The starting design is a nanobody that sits against the β-strands of its target, a bacterial VOC domain-containing protein, with all three CDR loops in contact.

Target sequence: MSETTKPNPVTPYLSVRNGIEAISFYEQAFGAEEAERYEFEGKLGHAALRINGGVIFMADEFPEHEAMTGNVAPPTLGDRTTFTISLQVDDADAWHQRAVEAGCTSIRDVTEEFFGRHGKVRDPYGHVWSLVTMKAKA

Starting nanobody: DVQLQESGGGLVQAGGSLRLSCAASGSDLDFFVRGWWRQAPGKEREFVARILFNIGPSLADSVKGRFTISIDSAENTLALQMNRLKPEDTAVYYCFAFRGRDYWGQGTQVTVSS

The two are predicted to dock like this:
Amino acid sequence: MSETTKPNPVTPYLSVRNGIEAISFYEQAFGAEEAERYEFEGKLGHAALRINGGVIFMADEFPEHEAMTGNVAPPTLGDRTTFTISLQVDDADAWHQRAVEAGCTSIRDVTEEFFGRHGKVRDPYGHVWSLVTMKAKA
Amino acid sequence: DVQLQESGGGLVQAGGSLRLSCAASGSDLDFFVRGWWRQAPGKEREFVARILFNIGPSLADSVKGRFTISIDSAENTLALQMNRLKPEDTAVYYCFAFRGRDYWGQGTQVTVSS
């Protein structure tokens, strides 16, 4: 008895440090639900998290295998990253506040924009998230 | 549902080679981990080799340089090429896969004689 869920064509695969602890953080900060977890020699080898109807993947960084993985975690890059995850939510203010209370740093407090409400946070693992509530279009 | 079926086990002289295969059936899911564990009589099951989707192959120290793990994506089969076999490699070899849960095969016996 198994119904195969069609995978999303695009799924972010985040590299972090301390990935096992990061699962609990994302549960608290963004209401993530753990869908998959595989631990590999005391580190997180793979996880899938459901966040607000979407999915991200996550693993610990493996710098010794960068030739195979193609990336490392933000602290290994001097706390820089090349992308922002835009998370569409029903209440950007509430989601931003929850993220900050869980340990994110506010990059931008939530303000009214032309398209809706928008705030931005950096999580303790160095990844950047926009929290957006879009206005309906005419 | 997923079922894993091993093949290729048997009796071989020390120094010889065997190739194990593991066919997966009943699944449309890509596995994030595939691998081989083995269990000798009276011992606990031990890791032999695995492929993680993001990292690639990883082998136990005791088999590095002698064993190679690979996937034939066209036939969705996992393989373990075992060269320079030793009597210590004698065990039941189990195919493993992970996607949301663990899947195990029934095992195939490998016996290496002196």
């Amino acid at each position: 008895m198994s119904e195969t869920t069609k995978p999303n064509p695009v799924t972010p695969y985040l590299s972090v440090r301390n990935g096992i602890e990061a699962i609990s953080f994302y549960e608290q900060a963004f209401g993530a639900e753990e869908a998959e977890r595989y631990e590999f020699e005391g580190k997180l080898g793979h996880a899938a998290l459901r966040i607000n109807g979407g999915v991200i993947f996550m693993a610990d960084e493996f710098p010794e295998h960068e030739a195979m993985t193609g990336n490392v975690a933000p602290p290994t890059l001097g706390d820089r990253t090349t992308f922002t995850i835009s998370l569409q939510v029903d209440d950007a203010d509430a989601w931003h506040q929850r993220a900050v209370e869980a340990g994110c740093t506010s990059i931008r407090d939530v303000t009214e924009e032309f398209f809706g409400r928008h705030g931005k946070v950096r999580d303790p693992y160095g990844h950047v998230w926009s929290l957006v509530t879009m206005k309906a279009k005419a | 549902d997923v079922q894993l079926q091993e093949s290729g086990g048997g009796l071989v002289q020390a120094g010889g080679s065997l190739r194990l295969s593991c066919a997966a059936s009943g699944s449309d899911l890509d596995f994030f981990v595939r691998g081989w564990w083995r269990q000798a009589p009276g011992k606990e099951r031990e890791f032999v080799a695995r492929i993680l989707f993001n990292i690639g192959p990883s082998l136990a120290d005791s088999v590095k340089g002698r064993f190679t793990i690979s996937i034939d994506s066209a036939e969705n089969t996992l393989a373990l090429q075992m060269n320079r076999l030793k009597p210590e490699d004698t065990a039941v070899y189990y195919c493993f896969a992970f996607r949301g849960r663990d899947y195990w095969g029934q095992g195939t016996q490998v016996t290496v004689s002196s």

Residues are numbered sequentially along each chain, without an antibody numbering scheme. The binder's Val33, Leu52, Phe96 and Phe98 gather around target Tyr38, to which binder Arg50 makes a hydrogen bond. In CDR1, Phe32 lies against target Glu36, His46 and Phe57. In CDR2, Phe53 and Asn54 meet target Tyr13, while Ile55 reaches target Phe40, Phe62 and His65. The structures here are computed rather than measured, so every effect on binding is a prediction.

The first mutant pairs Arg99→Gly with Gly100→Leu in CDR3, and its predicted effect on binding is strongly unfavorable. Arg99 forms a salt bridge with target Glu36, which Gly100 only grazes. The mutant cannot be placed reliably on the target, so there are no new contacts to read. Losing the charge or moving the loop's flexible glycine could each be responsible.

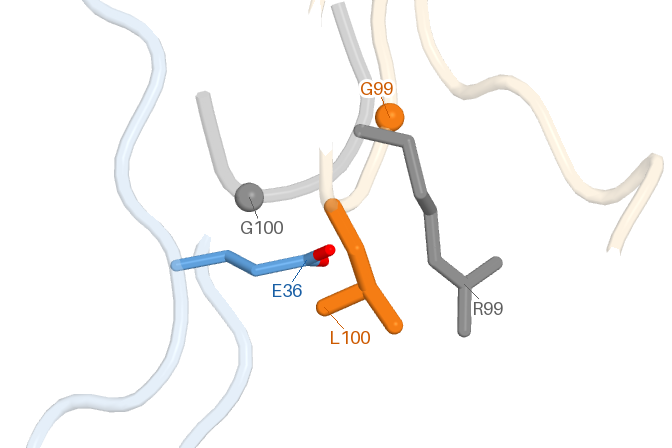
Arg99→Gly and Gly100→Leu are shown near target Glu36, with old side chains in gray, new ones in orange and target residues in blue. In every panel, a dashed line is a polar contact in that particular model; the description keeps to bonds found in a majority of the models.

Introduced into the starting design, Arg50→His with Ile55→Thr is a predicted improvement. In CDR2, His50 keeps the hydrogen bond to target Tyr38 and the contact with Phe40, and now also rests against Tyr38. Thr55 stays on target Phe62 and His65, trading Phe40 for Thr69. Framework Trp37 gains both Tyr38 and Phe40, and framework Phe47 gains Phe40, although binder Leu52 leaves Phe40 and the Arg99 salt bridge disappears. The smaller side chains may let the framework close in on the target's rings. Both edits are carried forward.

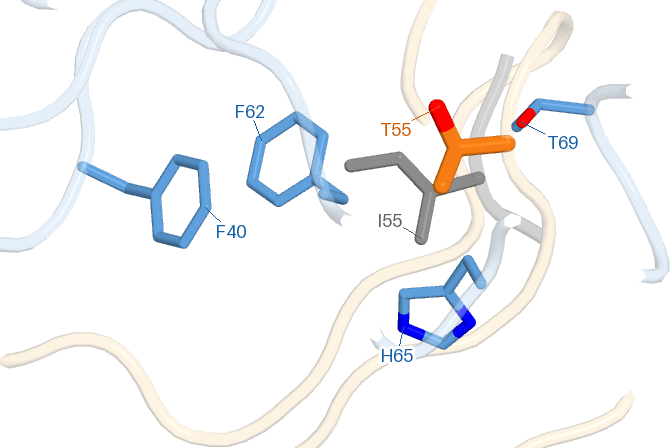
Ile55→Thr is shown with target Phe40, Phe62, His65 and Thr69.

In short, the prediction for Asn54→Gly with Gly100→Leu is far worse. In the best design so far, Asn54 leans on target Tyr13 and the backbone of Gly100 hydrogen-bonds to target Glu36. The mutant has no dependable binding geometry. Glycine may loosen CDR2 while leucine constrains CDR3, but the two effects cannot be separated.

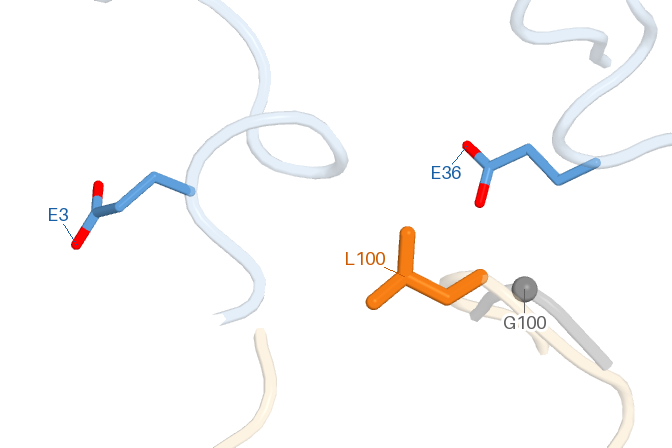
Gly100→Leu is shown with target Glu3 and Glu36.

Ser58→Gln is evaluated alone, and the computed verdict is favorable. At this CDR2 position, serine hydrogen-bonds to His65 in a target helix, whereas glutamine lies against both His65 and target Phe62. Its longer side chain probably covers more of these rings while still offering a neutral, polar tip. Gln58 is kept.

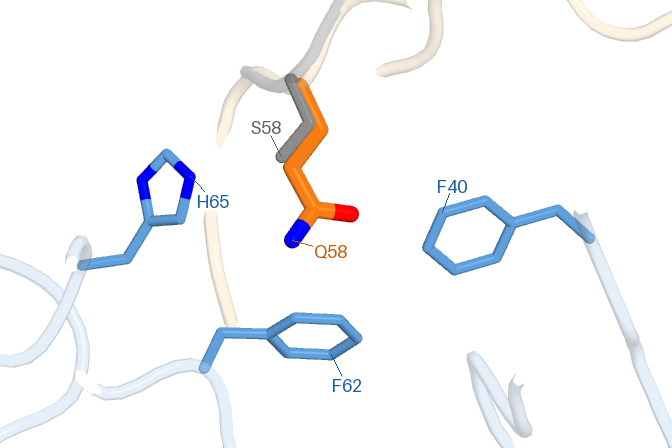
Ser58→Gln is shown with target Phe40, Phe62 and His65.

Made together, Gln58→Glu and Gly100→Leu are an expected setback for binding. Glu58 touches target Phe40 and hydrogen-bonds to His65, but it leaves Phe62 and brings a negative charge close to target Glu64. Leu100 retains the backbone hydrogen bond to target Glu36 and adds packing there, so leucine at this position does not always prevent docking. Charge repulsion is a plausible cost, though the leucine may contribute.

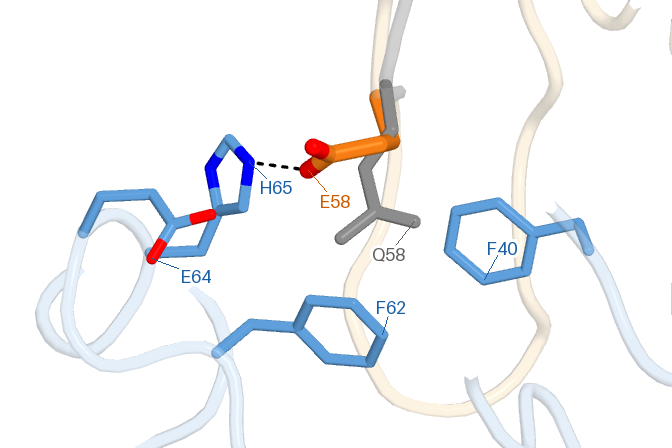
Gln58→Glu is shown with target Phe40, Phe62, Glu64 and His65.

The reversion His50→Arg is predicted to be, in a word, worse. Arginine hydrogen-bonds to target Tyr38 and contacts Tyr38 and Phe40, just as histidine does. The difference lies nearby: binder Trp37 loses both rings and Phe47 loses Phe40, while binder Leu52 and Gln58 pick up Phe40. This single edit shows that His50 matters in its own right, probably because its compact ring leaves room for the framework aromatics.

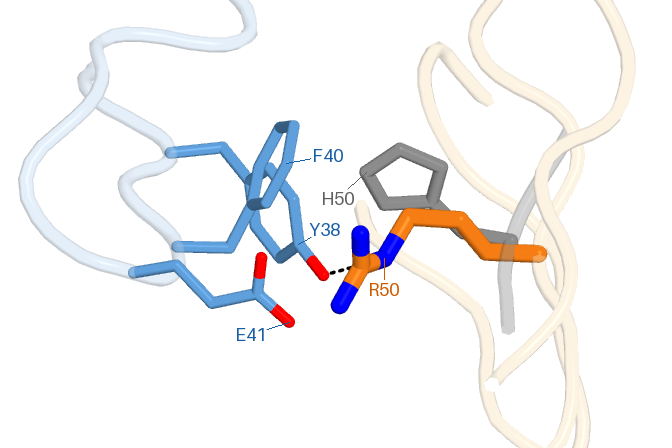
His50→Arg is shown with target Tyr38, Phe40 and Glu41.

For His50→Met with Asn54→Ser, the modelled effect on binding is unfavorable. Met50 still meets target Phe40 but gives up both the hydrogen bond and the packing with Tyr38. Ser54 remains against target Tyr13. Elsewhere, binder Trp37, Phe47 and Phe98 lose target Tyr38, Glu41 and Glu36 respectively, while Leu52 gains target Phe62. A poorer fit around Tyr38 is a likely cause, although the serine may share the blame.

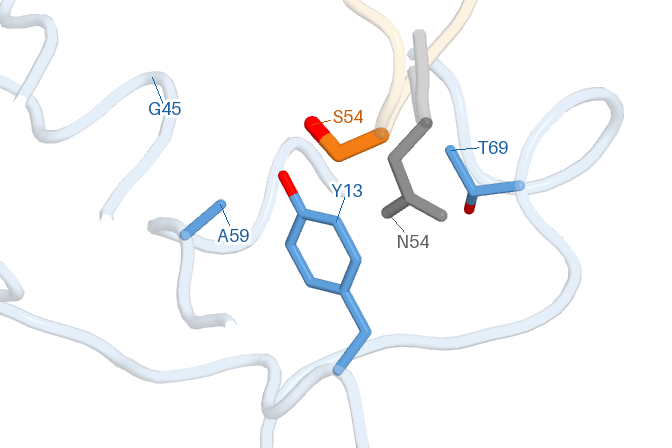
Asn54→Ser is shown with target Tyr13, Gly45, Ala59 and Thr69.

Introduced into the best design so far, Asn54→Gln with Gly100→Ser is a predicted setback. Gln54 keeps the contact with target Tyr13, and Ser100 supplements the backbone hydrogen bond to target Glu36 with one from its hydroxyl. However, binder Phe32 parts from Glu36, and Thr55 from target His65. An added hydrogen bond need not pay for packing lost elsewhere, since both partners must give up water to form it.

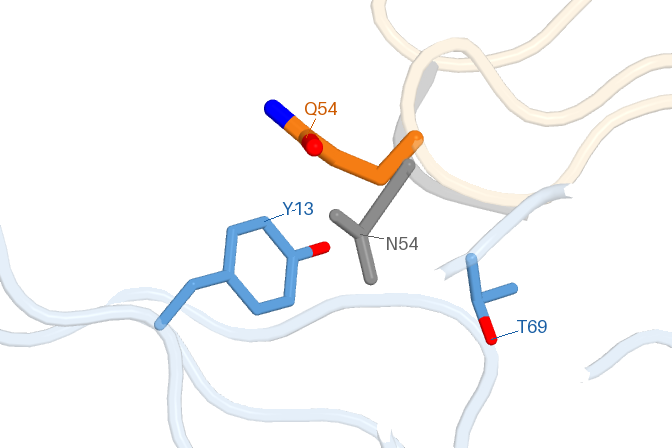
Asn54→Gln is shown with target Tyr13 and Thr69.

Summed up briefly, the forecast for Val33→Ser with Phe98→Arg is much worse. Val33 in CDR1 touches target Tyr38, and Phe98 in CDR3 lies along the target strand from Glu36 to Tyr38. With both replaced, no trustworthy complex emerges. The polar side chains presumably dismantle part of the hydrophobic wall around Tyr38, but neither edit can be singled out.

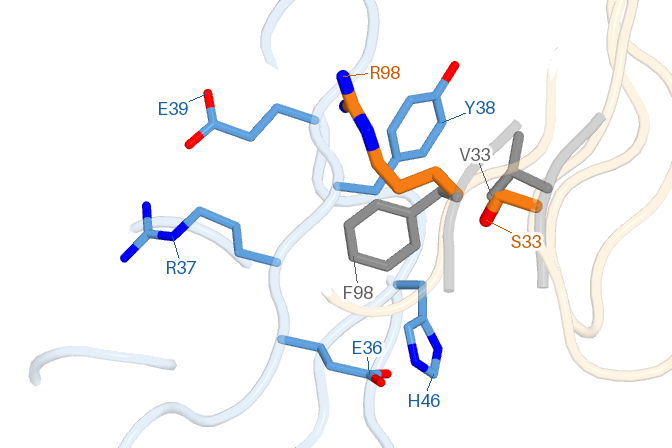
Phe98→Arg and Val33→Ser are shown with target Glu36, Arg37, Tyr38, Glu39 and His46.

His50→Tyr and Thr55→Trp are evaluated together, and the computed call is strongly unfavorable. His50 fits against target Tyr38 and Phe40, and Thr55 against target Phe62, His65 and Thr69. The mutant finds no convincing placement. Both replacements are larger, so crowding at either site is a reasonable guess, though there are no new contacts to confirm it.

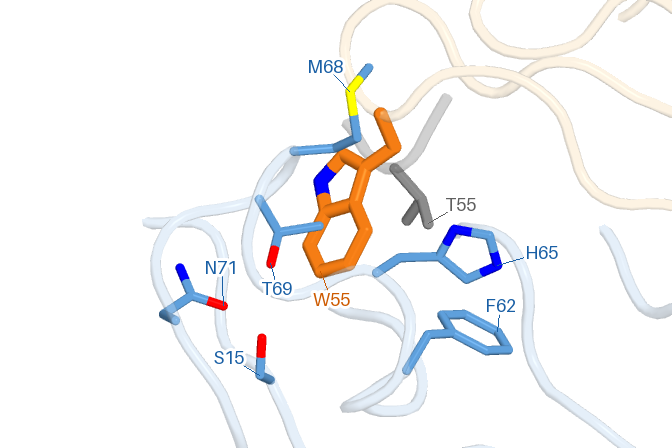
Thr55→Trp is laid onto the earlier design's pose, with target Phe62, His65, Met68, Thr69 and Asn71.

On its own, Asn54→Gln is an expected step back for binding. Glutamine touches target Tyr13 as asparagine does, but the neighboring binder Thr55 again loses target His65. The extra methylene may nudge CDR2 away from the helix. This edit could therefore account for the earlier decline when it was paired with Ser100.

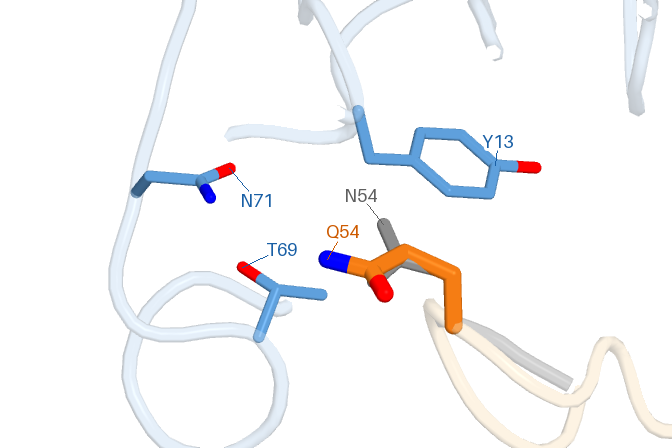
Asn54→Gln is shown with target Tyr13, Thr69 and Asn71.

In a word, the prediction for Thr55→Asn with Phe96→Tyr is better. Asn55 keeps target Phe62, gives up His65 and Thr69, and hydrogen-bonds to Asn71 in a target loop. The backbone of binder Asn54 also bonds to Asn71, and Leu52 gains Phe62, while Gln58 loses its packing against His65. In CDR3, Tyr96 rests on target Tyr38 as phenylalanine did. An amide can both donate and accept hydrogen bonds, which probably suits Asn55 to its new partner. Both edits are carried forward.

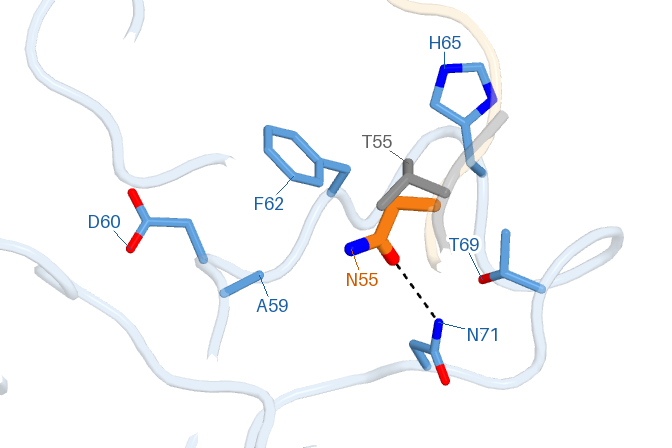
Thr55→Asn is shown with target Phe62, His65, Thr69 and Asn71.

Tyr96→Met with Gly100→Ser is assessed against this new best design, and the predicted effect is about neutral. Met96 preserves the contact with target Tyr38, suggesting that a flexible nonpolar chain can stand in for the ring. Ser100 again adds a side-chain hydrogen bond to target Glu36, with no evident net benefit for the pair. Neither edit is kept.

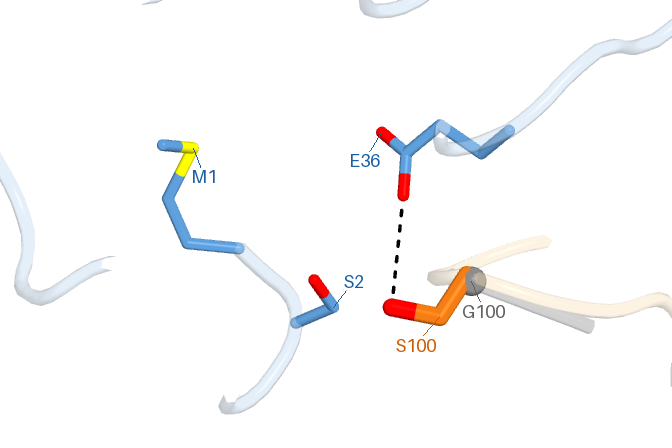
Gly100→Ser is shown with target Met1, Ser2 and Glu36.

Introduced alone, the reversion Tyr96→Phe is an essentially neutral change for modelled binding. Either ring lies against target Tyr38, so the hydroxyl appears to add little. Because this mutant retains Asn55, it points to Thr55→Asn as the source of the earlier gain. Tyr96 stays in place.

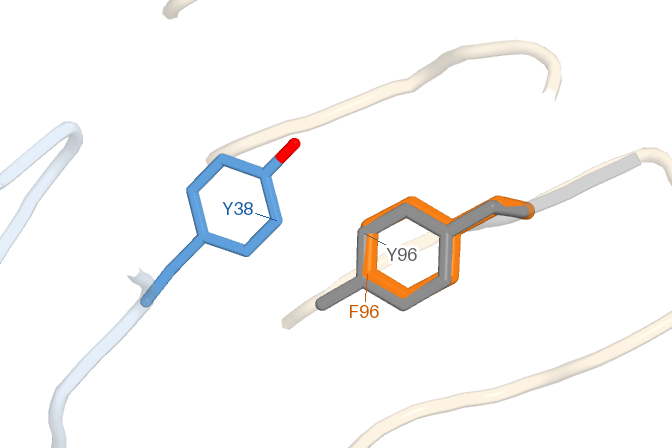
Tyr96→Phe is shown with target Tyr38.

Put simply, Leu52→Ser with Asn55→Arg is predicted to be far worse. Leu52 spans target Tyr38, Gly45 and Phe62, whereas serine makes no lasting contact. Arg55 stays on Phe62 and hydrogen-bonds to target Ser15 and the backbone of Asp60, and binder Pro57 gains target Met68. Yet positions 54 and 55 both lose their bonds to target Asn71. The new contacts apparently cannot replace that link and the leucine's hydrophobic bulk, though each edit's share is unknown.

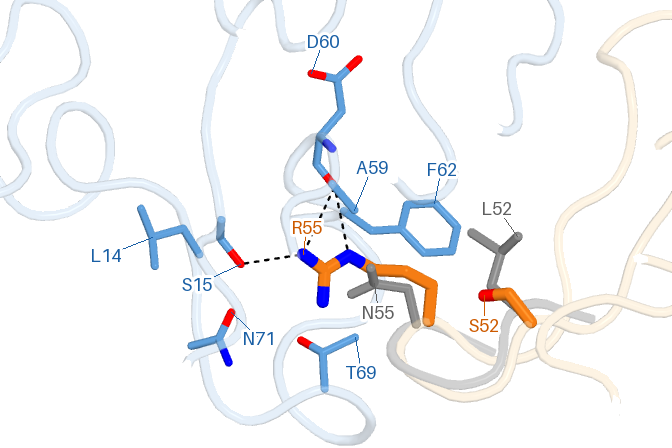
Asn55→Arg and Leu52→Ser are shown with target Ser15, Asp60, Phe62 and Asn71.

For Val33→Ala with Tyr96→Arg, the computed verdict on binding is roughly neutral. Both new residues still touch target Tyr38, and Arg96 adds a hydrogen bond to the backbone of target Glu39. Alanine remains nonpolar, and arginine's long stem can probably supply packing while its tip reaches a polar partner. The best design so far is unchanged.

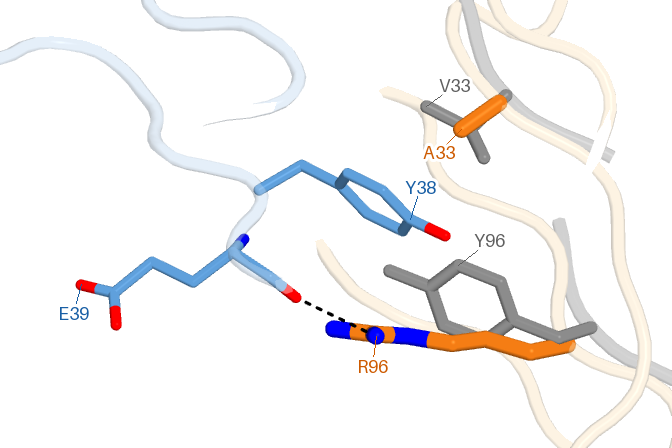
Tyr96→Arg and Val33→Ala are shown with target Tyr38 and Glu39.

The best design overall carries Arg50→His, Ile55→Asn, Ser58→Gln and Phe96→Tyr. It is predicted to bind far better than the start, and its interface is modelled with confidence.

Final nanobody: DVQLQESGGGLVQAGGSLRLSCAASGSDLDFFVRGWWRQAPGKEREFVAHILFNNGPQLADSVKGRFTISIDSAENTLALQMNRLKPEDTAVYYCYAFRGRDYWGQGTQVTVSS

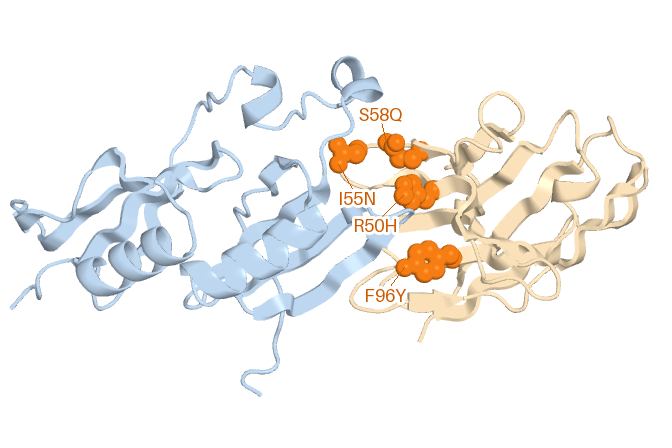
The whole final complex is shown with the target in pale blue, the binder in pale orange and the side chains that differ from the start as orange spheres.

The predictions favor a binder that encloses target Tyr38 and Phe40 in aromatic and nonpolar side chains. Binder Val33, Trp37, Phe47, Leu52 and Phe98 supply that surface, and Phe32 extends it to target Glu36, His46 and Phe57. Position 50 does best with histidine, which hydrogen-bonds to Tyr38 and seems compact enough to admit the framework. Position 96 is permissive, with every side chain tried there still reaching Tyr38.

Along the rest of CDR2, the predictions favor neutral amides of the appropriate length: Asn54 against target Tyr13, Asn55 bonded to target Asn71, and Gln58 against target Phe40 and Phe62 with a hydrogen bond to His65. Glycine suffices at position 100, where the backbone engages target Glu36.

The clearest things to avoid are arginine at binder position 50 and glutamine at 54. Paired edits also warn, less specifically, against polar replacements for Leu52 or for Val33 and Phe98, large rings at 50 and 55, leucine at 100, and a negative charge beside target Glu64.